Mutating a helical minibinder against a PAAR domain-containing protein

The surface that this binder covered in the models was mostly loop, with a few strand residues from near the start of the target chain. It offered a mixture of greasy side chains, charged groups and exposed backbone. The target was a PAAR domain-containing protein from Pseudomonadota, and the binder was a helical miniprotein of 94 residues.

Target sequence: MRRYHITVGAKTTVDGTVRTGWQCSTINGLAMAREGDEVYCPECDSTGEIVCDGPRLVDLLEGRNAALDGDLCKCKCDPPPRLIANQTLRCQEIDGGAVAPRPRAAAQPAAPAAARQSVTEPRPSGF

Starting binder sequence: MSFATIFFKSLRKRAPKLYKKLMEYFKMDQEEQIKFLKGLSEKEKKELLELMKEAMEAGESDASMYTFLNNFMEKAEAMGGEFGEEFKKLMENQ

In silico complex, binder last:
């Protein structure tokens, strides 16, 4: 089975939007999301977080599991909405032997990755 | 508007019990997903096909359409019967 990676801007089953990701790893220029990343949910007007759910391969992005399509948006909605990938370039190919998700470390919300921006070296101008 | 936004909005409004059942589908492995789809009633299967067709007609052919529908295409042979054949026709008409 294939589960596609989640990037910032991905929607949920109630039209929520993934707001944060890890800028050091991108797909189509959009940061890859991880467990604990923020999702705005308009249905219940709250900010939820990504909770990994279902079969996956181990894929840690700085110590947190990469989010995949079908993962939970833990917000005030019941049932919790599911994430829907907005790209078709990268997925996990998971057979029946896939490893269960690693439990996330306690309560460390994803921050925007602005602090990870590289300082751009000055460009020489020949003009 | 995205395919997924239209499809799930319609599903929640027109078939809320089926929406709730489908939320459990996403955490299943491949064998469980095939069993789930085979276990749907004929009414539930027809409702899913109708809502998918409407969303494909009204929505953008975006990544959410392909990622979501690929999940069902992988199970199309296992579903079989009228549901399996109608789903294959739907994907061929893109």
């Amino acid at each position: 089975m294939r589960r596609y990676h989640i990037t910032v801007g991905a929607k949920t089953t109630v039209d929520g939007t993934v707001r944060t990701g890890w800028q050091c790893s991108t797909i189509n220029g959009l940061a890859m999301a991880r467990e604990g990343d923020e999702v705005y949910c308009p249905e219940c007007d709250s900010t939820g977080e990504i909770v990994c759910d279902g079969p996956r391969l181990v894929d840690l992005l700085e110590g947190r599991n990469a989010a995949l399509d079908g993962d939970l948006c833990k917000c005030k909605c019941d049932p919790p909405p599911r994430l829907i990938a907005n790209q078709t370039l990268r997925c996990q190919e998971i057979d029946g032997g896939a490893v269960a998700p690693r439990p996330r470390a306690a309560a460390q919300p994803a921050a925007p990755a602005a602090a990870r921006q590289s300082v751009t070296e000055p460009r020489p101008s020949g003009f | 508007m995205s395919f997924a936004t239209i499809f799930f909005k319609s599903l929640r409004k027109r078939a809320p019990k089926l929406y709730k059942k489908l939320m459990e589908y996403f955490k299943m492995d491949q064998e469980e997903q095939i069993k789930f789809l085979k276990g749907l009633s004929e009414k539930e299967k027809k409702e899913l096909l109708e809502l998918m067709k409407e969303a494909m007609e009204a929505g953008e052919s975006d990544a959410s359409m392909y990622t979501f529908l690929n999940n069902f295409m992988e199970k199309a042979e296992a579903m079989g019967g009228e549901f399996g054949e109608e789903f294959k026709k739907l994907m061929e008409n893109q």

Every structure and outcome here was computed from a prediction of the complex, and none was measured. Each design added mutations to the parent sequence, meaning the best binder found up to that point, and was compared with it.

1. The model predicted that L51I left the interface intact, and the parent sequence was kept. Neither leucine nor isoleucine at this helix 4 position made lasting contact with the target, so a swap of similar greasy side chains had little to disturb there. Elsewhere, binder R12 traded a hydrogen bond to the backbone of target T13 for a salt bridge with target E43.

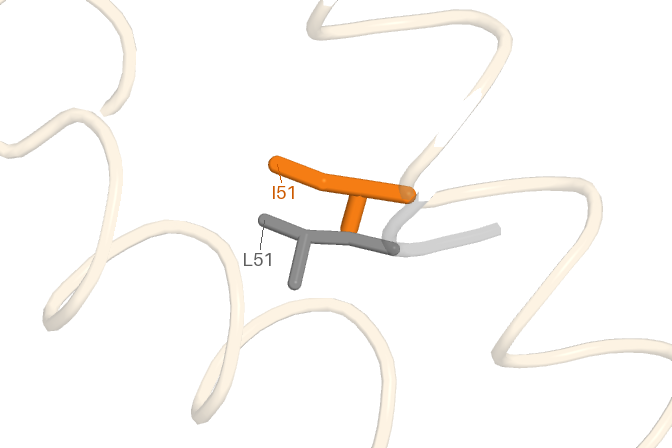
L51I, with no target residue near enough to draw; close-ups show old side chains in gray, new ones in orange and target residues in blue. Each close-up shows one of several predicted models, with close polar atoms joined by dashes; the text follows the consensus of the predictions, so the two can differ.

2. The binder was altered by T5L, Q33F and K43E, and its predicted grip loosened sharply. In helix 1, leucine rested against target D15 but had no hydroxyl to keep threonine's hydrogen bond. Binder Q33 had only grazed target M1, and position 43 stayed clear of the target. Binder Y19 also lost its packing against target T13, and binder Q30 its hydrogen bond to the target M1 backbone. The loss could not be assigned to one mutation.

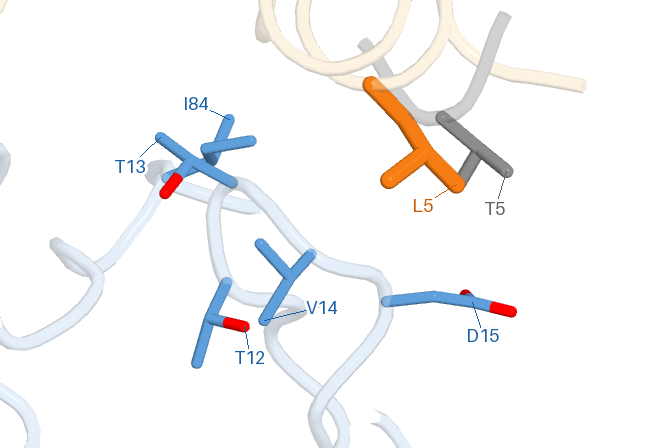
T5L beside target T12, T13, V14, D15 and I84.

3. A4V, in helix 1, favored binding in the model, and this design became the parent sequence. Oddly, the larger valine made less contact with target I84 than alanine had. The gains came elsewhere, as binder F26 settled against I84 and binder S64 against target N86. Valine may have adjusted how the helices sat, though its own contacts did not explain the improvement.

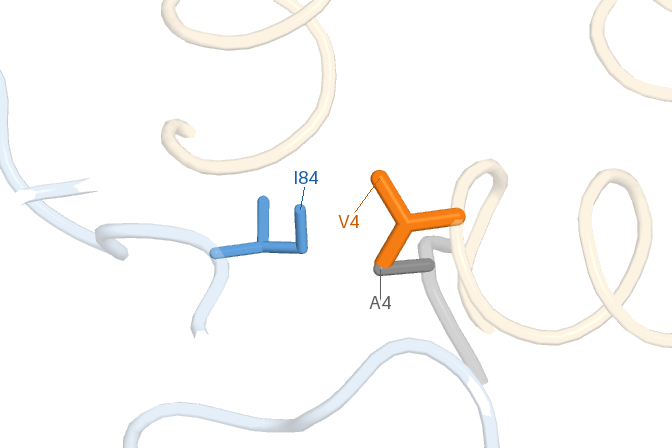
A4V next to target I84.

4. The predicted effect of Y19K, K27I and E74V was strongly unfavorable. Binder Y19, in helix 2, had hydrogen-bonded to target T13 and lain against T13 and P79, whereas lysine only brushed target V14. Isoleucine at 27 touched more of the target (D53, G54 and R82) but lacked a positive charge to complement D53. Position 74 lost its faint contact with target M1 and R2. Losing the tyrosine was one plausible cause.

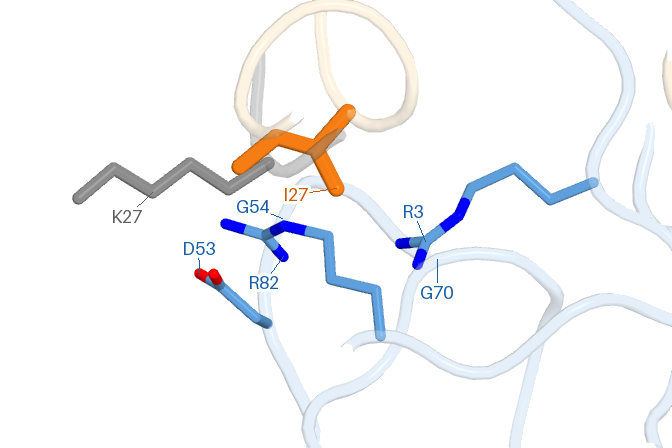
K27I among target R3, D53, G54, G70 and R82.

5. In this model, T5L, K38E and T67S appeared to leave the binder no better or worse at binding, so the parent sequence stayed. Serine at 67, in helix 5, kept threonine's hydrogen bond to the backbone of target A85 and its packing against target Y4 and A85. Position 38 was away from the interface. Leucine at 5 again gave up the bond to target D15, suggesting that this loss alone did not explain design 2.

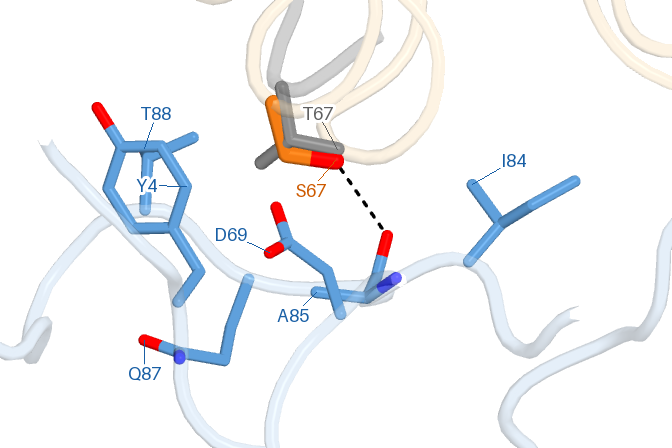
T67S with target Y4, D69, I84, A85, Q87 and T88.

6. There was reason to expect that M1R, Y66D and F72M made binding stronger, and all three joined A4V in the parent sequence. Binder positions 1 and 72 had no persistent target contact before or after, and the new aspartate in helix 5 only skimmed target T88. The contacts did not explain the gain, and no single mutation could take the credit.

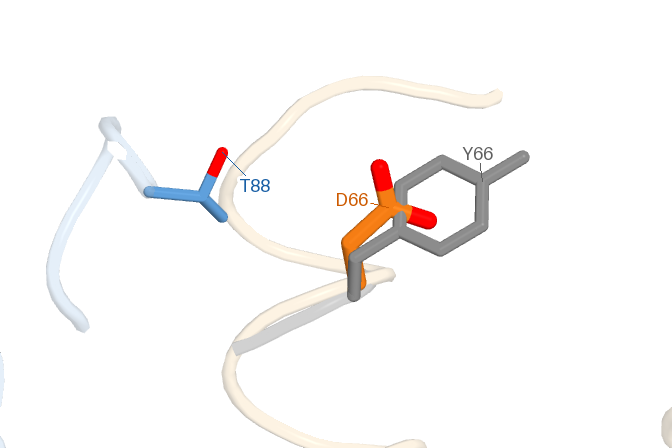
Y66D near target T88.

7. According to the model, T5Y left the interface about as strong as before, and it was not adopted. Tyrosine lay against target D15 without threonine's hydrogen bond. Since this mutation came alone, it was good evidence that the bond was dispensable and that the position had room for a large side chain.

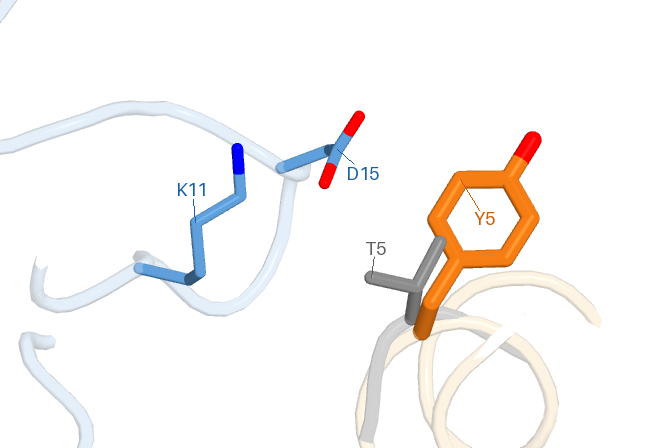
T5Y beside target K11 and D15.

8. With F8M, M23Q and E74D, the binder's predicted hold was greatly loosened. The model could not place the variant reliably, so only the old contacts offered clues. Binder F8, in helix 1, had covered target T13 and I84, and binder M23, in helix 2, had lain against target T13 and R82. In this parent, binder E74 formed a salt bridge with target R2. Losing a ring, making a greasy side chain polar and shortening an acid could each have hurt.

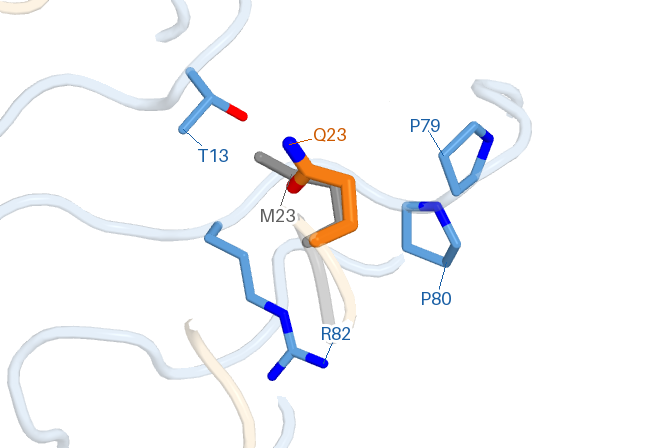
M23Q laid onto the parent's pose, with target T13, P79, P80 and R82.

9. T5S, Y19F and F26A disfavored binding in the prediction. Serine kept the hydrogen bond to target D15, but phenylalanine at 19 could only lean on target T13, having no hydroxyl to bond with it. Binder F26, in helix 2, had spanned target G70, R82 and I84, while alanine reached only R82. The bridge from binder E74 to target R2 also went. The two aromatic positions were the likelier sources of the loss.

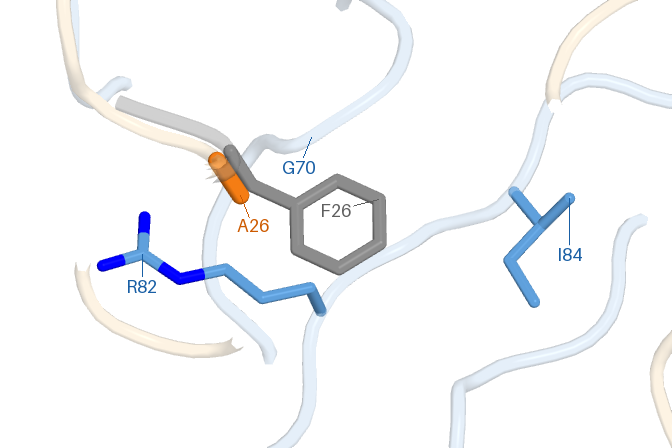
F26A facing target G70, R82 and I84.

10. The computed effect of T5W, F26I and Q30G was heavily unfavorable. Tryptophan still touched target D15, but isoleucine at 26 made only glancing contacts where the flat ring had fitted. Glycine at 30, in helix 3, removed both the packing against target M1 and the hydrogen bond to its backbone. The binder shifted, and its K27 left target D53 for the like-charged R82, probably a poor exchange.

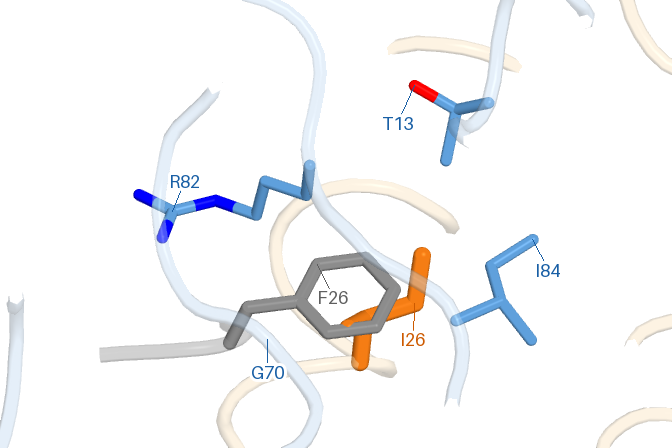
F26I with target T13, G70, R82 and I84.

11. F8R, D29E and E74I appeared to leave the modelled binder far worse at binding. No trustworthy arrangement of the complex emerged. Arginine put a charge where the ring had covered target T13 and I84, and isoleucine could not form a salt bridge with target R2. Either seemed a likelier cause than lengthening binder D29, a loop residue at the fringe of the interface.

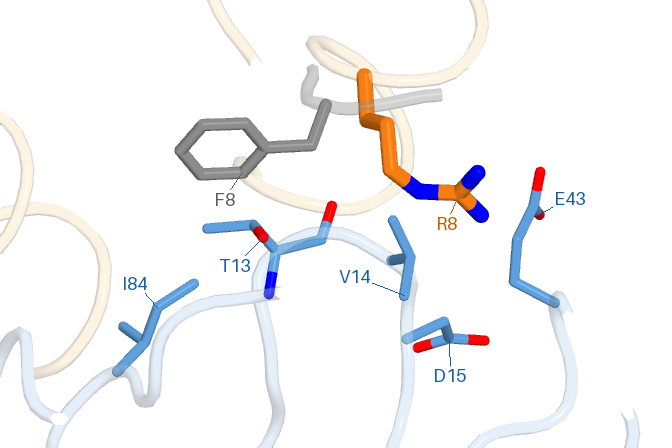
F8R near target T13, V14, D15, E43 and I84.

12. V4K, A63G and K75R were expected to make binding much weaker. Lysine at 4 did lie against target I84, while position 75 lost a faint contact with target M1. Binder A63, in helix 5, had nestled against target N86 and Q87, and glycine lost both contacts; it also tends to destabilize helices. The links from binder Q30 to the target M1 backbone and from binder E74 to target R2 disappeared too.

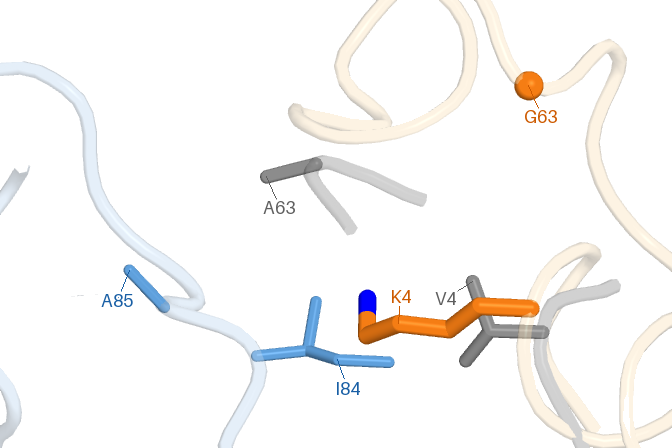
A63G and V4K, with the old binder laid onto the new pose and target I84 and A85 drawn.

13. The model said that K27W, D29Y and A63Y weakened the interface severely. All three rings found contacts: position 27 moved from target D53 to G54 and G70, position 29 met target P55, and position 63 stayed against target N86 and Q87, adding a backbone hydrogen bond to N86. However, binder F26 lost target I84 and binder Q30 lost its bond to target M1. The added bulk may have unsettled the fit nearby.

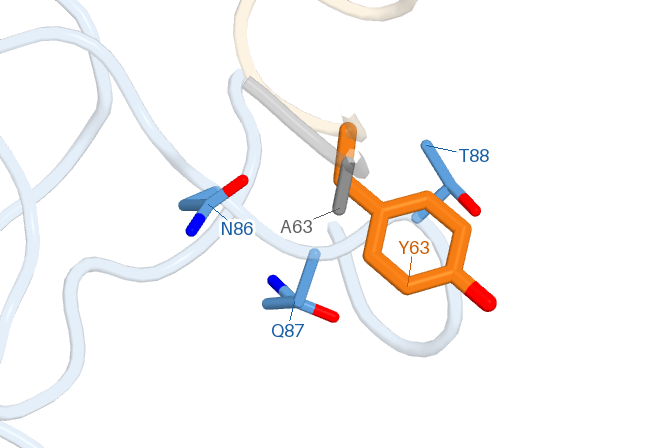
A63Y against target N86, Q87 and T88.

14. Introducing F8Y, K20Q and M23P slackened the predicted grip by a wide margin. Tyrosine kept the contacts with target T13 and I84, and binder K20 had only grazed target P79. Proline at 23 retained a backbone hydrogen bond to target R82 but exchanged methionine's packing against T13 and R82 for contact with P79. Binder Y19 also lost its bond to T13. Proline distorting helix 2 was a reasonable suspect.

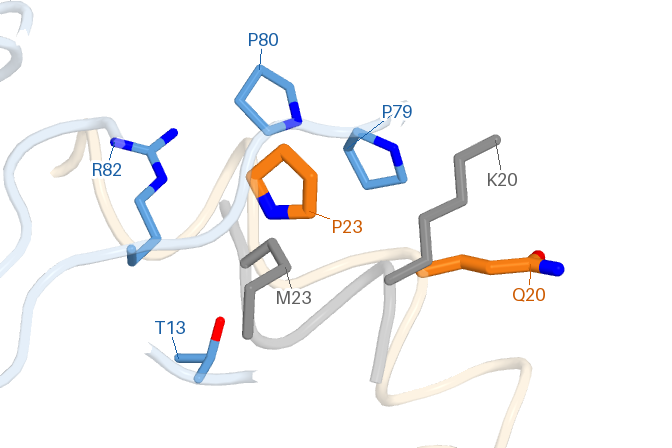
M23P and K20Q with target T13, P79, P80 and R82.

15. F8K, K20Y and A63V strongly disfavored binding in the model. Where the binder sat became uncertain, so the new contacts could not be read. Lysine replaced the ring over target T13 and I84 with a flexible, charged chain, and branched valine may have suited the spot beside target N86 and Q87 less well than alanine. Position 20 had little contact to lose.

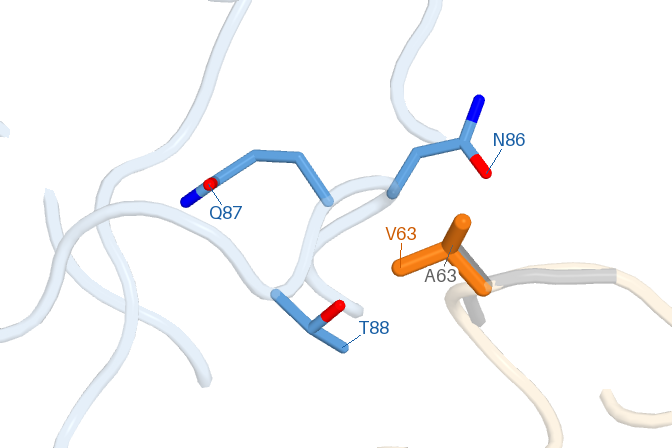
A63V laid onto the parent's pose, with target N86, Q87 and T88.

16. For F8L, Y19W and A63L, the predicted effect was again very unfavorable. The model found no dependable placement. Although these mutations kept greasy or aromatic character, leucine at 8 lacked a flat face, tryptophan lacked the hydroxyl that had bonded to target T13, and leucine at 63 was much larger than alanine. Shape probably mattered as well as greasiness.

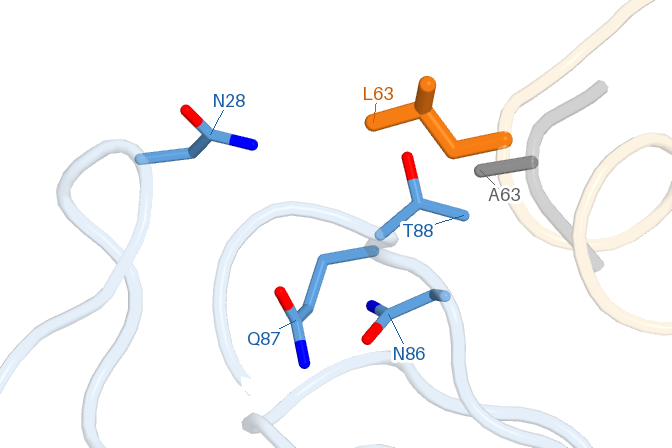
A63L near target N28, N86, Q87 and T88.

17. In this model, K27I, N71H and E74I left the binder much poorer at binding. Isoleucine at 27 touched target D53 and G54, but without lysine's charge. In helix 5, position 71 lost a slight contact with target R2, and position 74 lost its salt bridge to that arginine. Binder F26 also parted from target I84. Removing two charges that complemented the target was a plausible explanation.

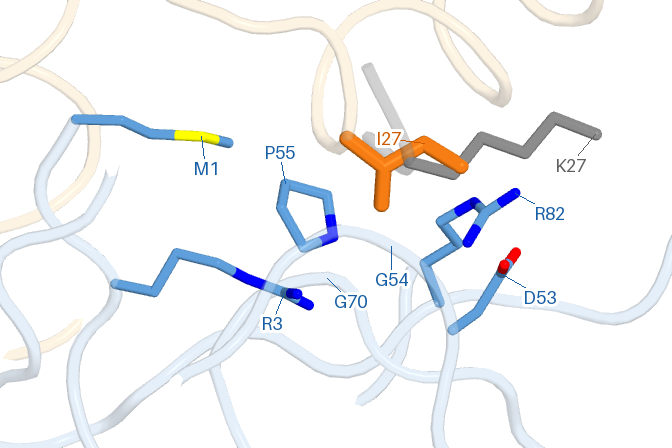
K27I with target M1, R3, D53, G54, P55, G70 and R82.

18. R12I was expected to make binding neither stronger nor weaker, and the parent sequence was retained. This helix 1 arginine had hydrogen-bonded to the backbone of target T13, lain against V14 and formed a salt bridge with E43. Isoleucine merely brushed T13 and V14. Exposed polar contacts compete with water, which may be why so well connected a residue could be spared.

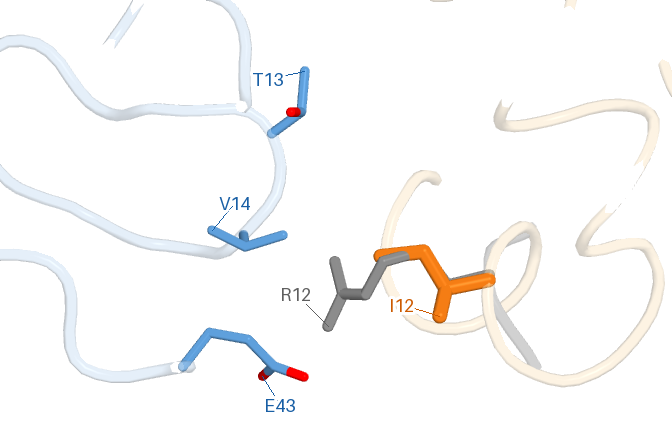
R12I beside target T13, V14 and E43.

19. The model indicated that D29N left the interface intact, and the mutation was not carried forward. Aspartate and asparagine in this binder loop both made only light contact with target M1 and P55. With no charged partner to lose, removing the negative charge apparently cost little.

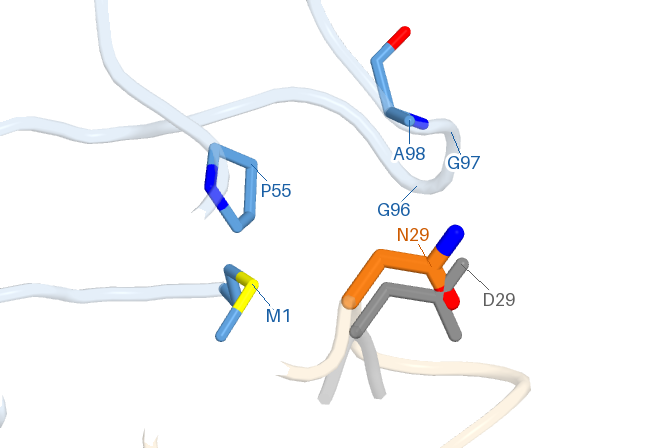
D29N near target M1, P55, G96, G97 and A98.

The best binder overall was design 6, which carried M1R, A4V, Y66D and F72M. Its interface was modelled with confidence, and it was predicted to bind far better than the starting sequence, although none of the four new side chains made a substantial target contact.

Final binder sequence: RSFVTIFFKSLRKRAPKLYKKLMEYFKMDQEEQIKFLKGLSEKEKKELLELMKEAMEAGESDASMDTFLNNMMEKAEAMGGEFGEEFKKLMENQ

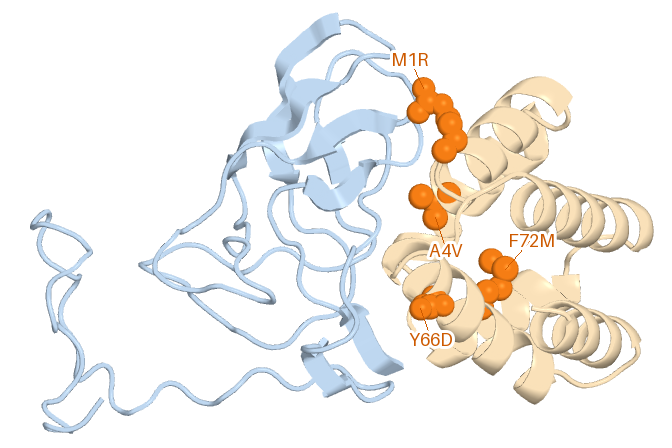
The final complex, with the target in pale blue, the binder in pale orange and the side chains that differ from the start as orange spheres.

What the predictions favored for this target was, first, close coverage of its T13, P79, R82 and I84 by aromatic and greasy side chains. On the binder, that meant phenylalanine at 8 and 26, methionine at 23, and a tyrosine at 19 whose hydroxyl could reach target T13. Around that core, they favored a small alanine at 63 against target N86 and Q87, threonine or serine at 67 to bond with the target A85 backbone, and glutamine at 30 to bond with the target M1 backbone. Lysine at 27 beside target D53 and glutamate at 74 opposite target R2 supplied complementary charges. These positions were only ever mutated in groups, so their individual importance remained an inference.

The predictions tolerated T5Y, R12I, D29N and L51I singly, even where a hydrogen bond or salt bridge was lost. They argued against replacing the core rings, putting proline in helix 2, swapping binder Q30 or A63 for glycine, enlarging position 63, or stripping the charges from 27 and 74. Extra bulk and extra contacts did not reliably improve predicted binding, and the gains came from mutations at or beyond the rim that left the core side chains in place.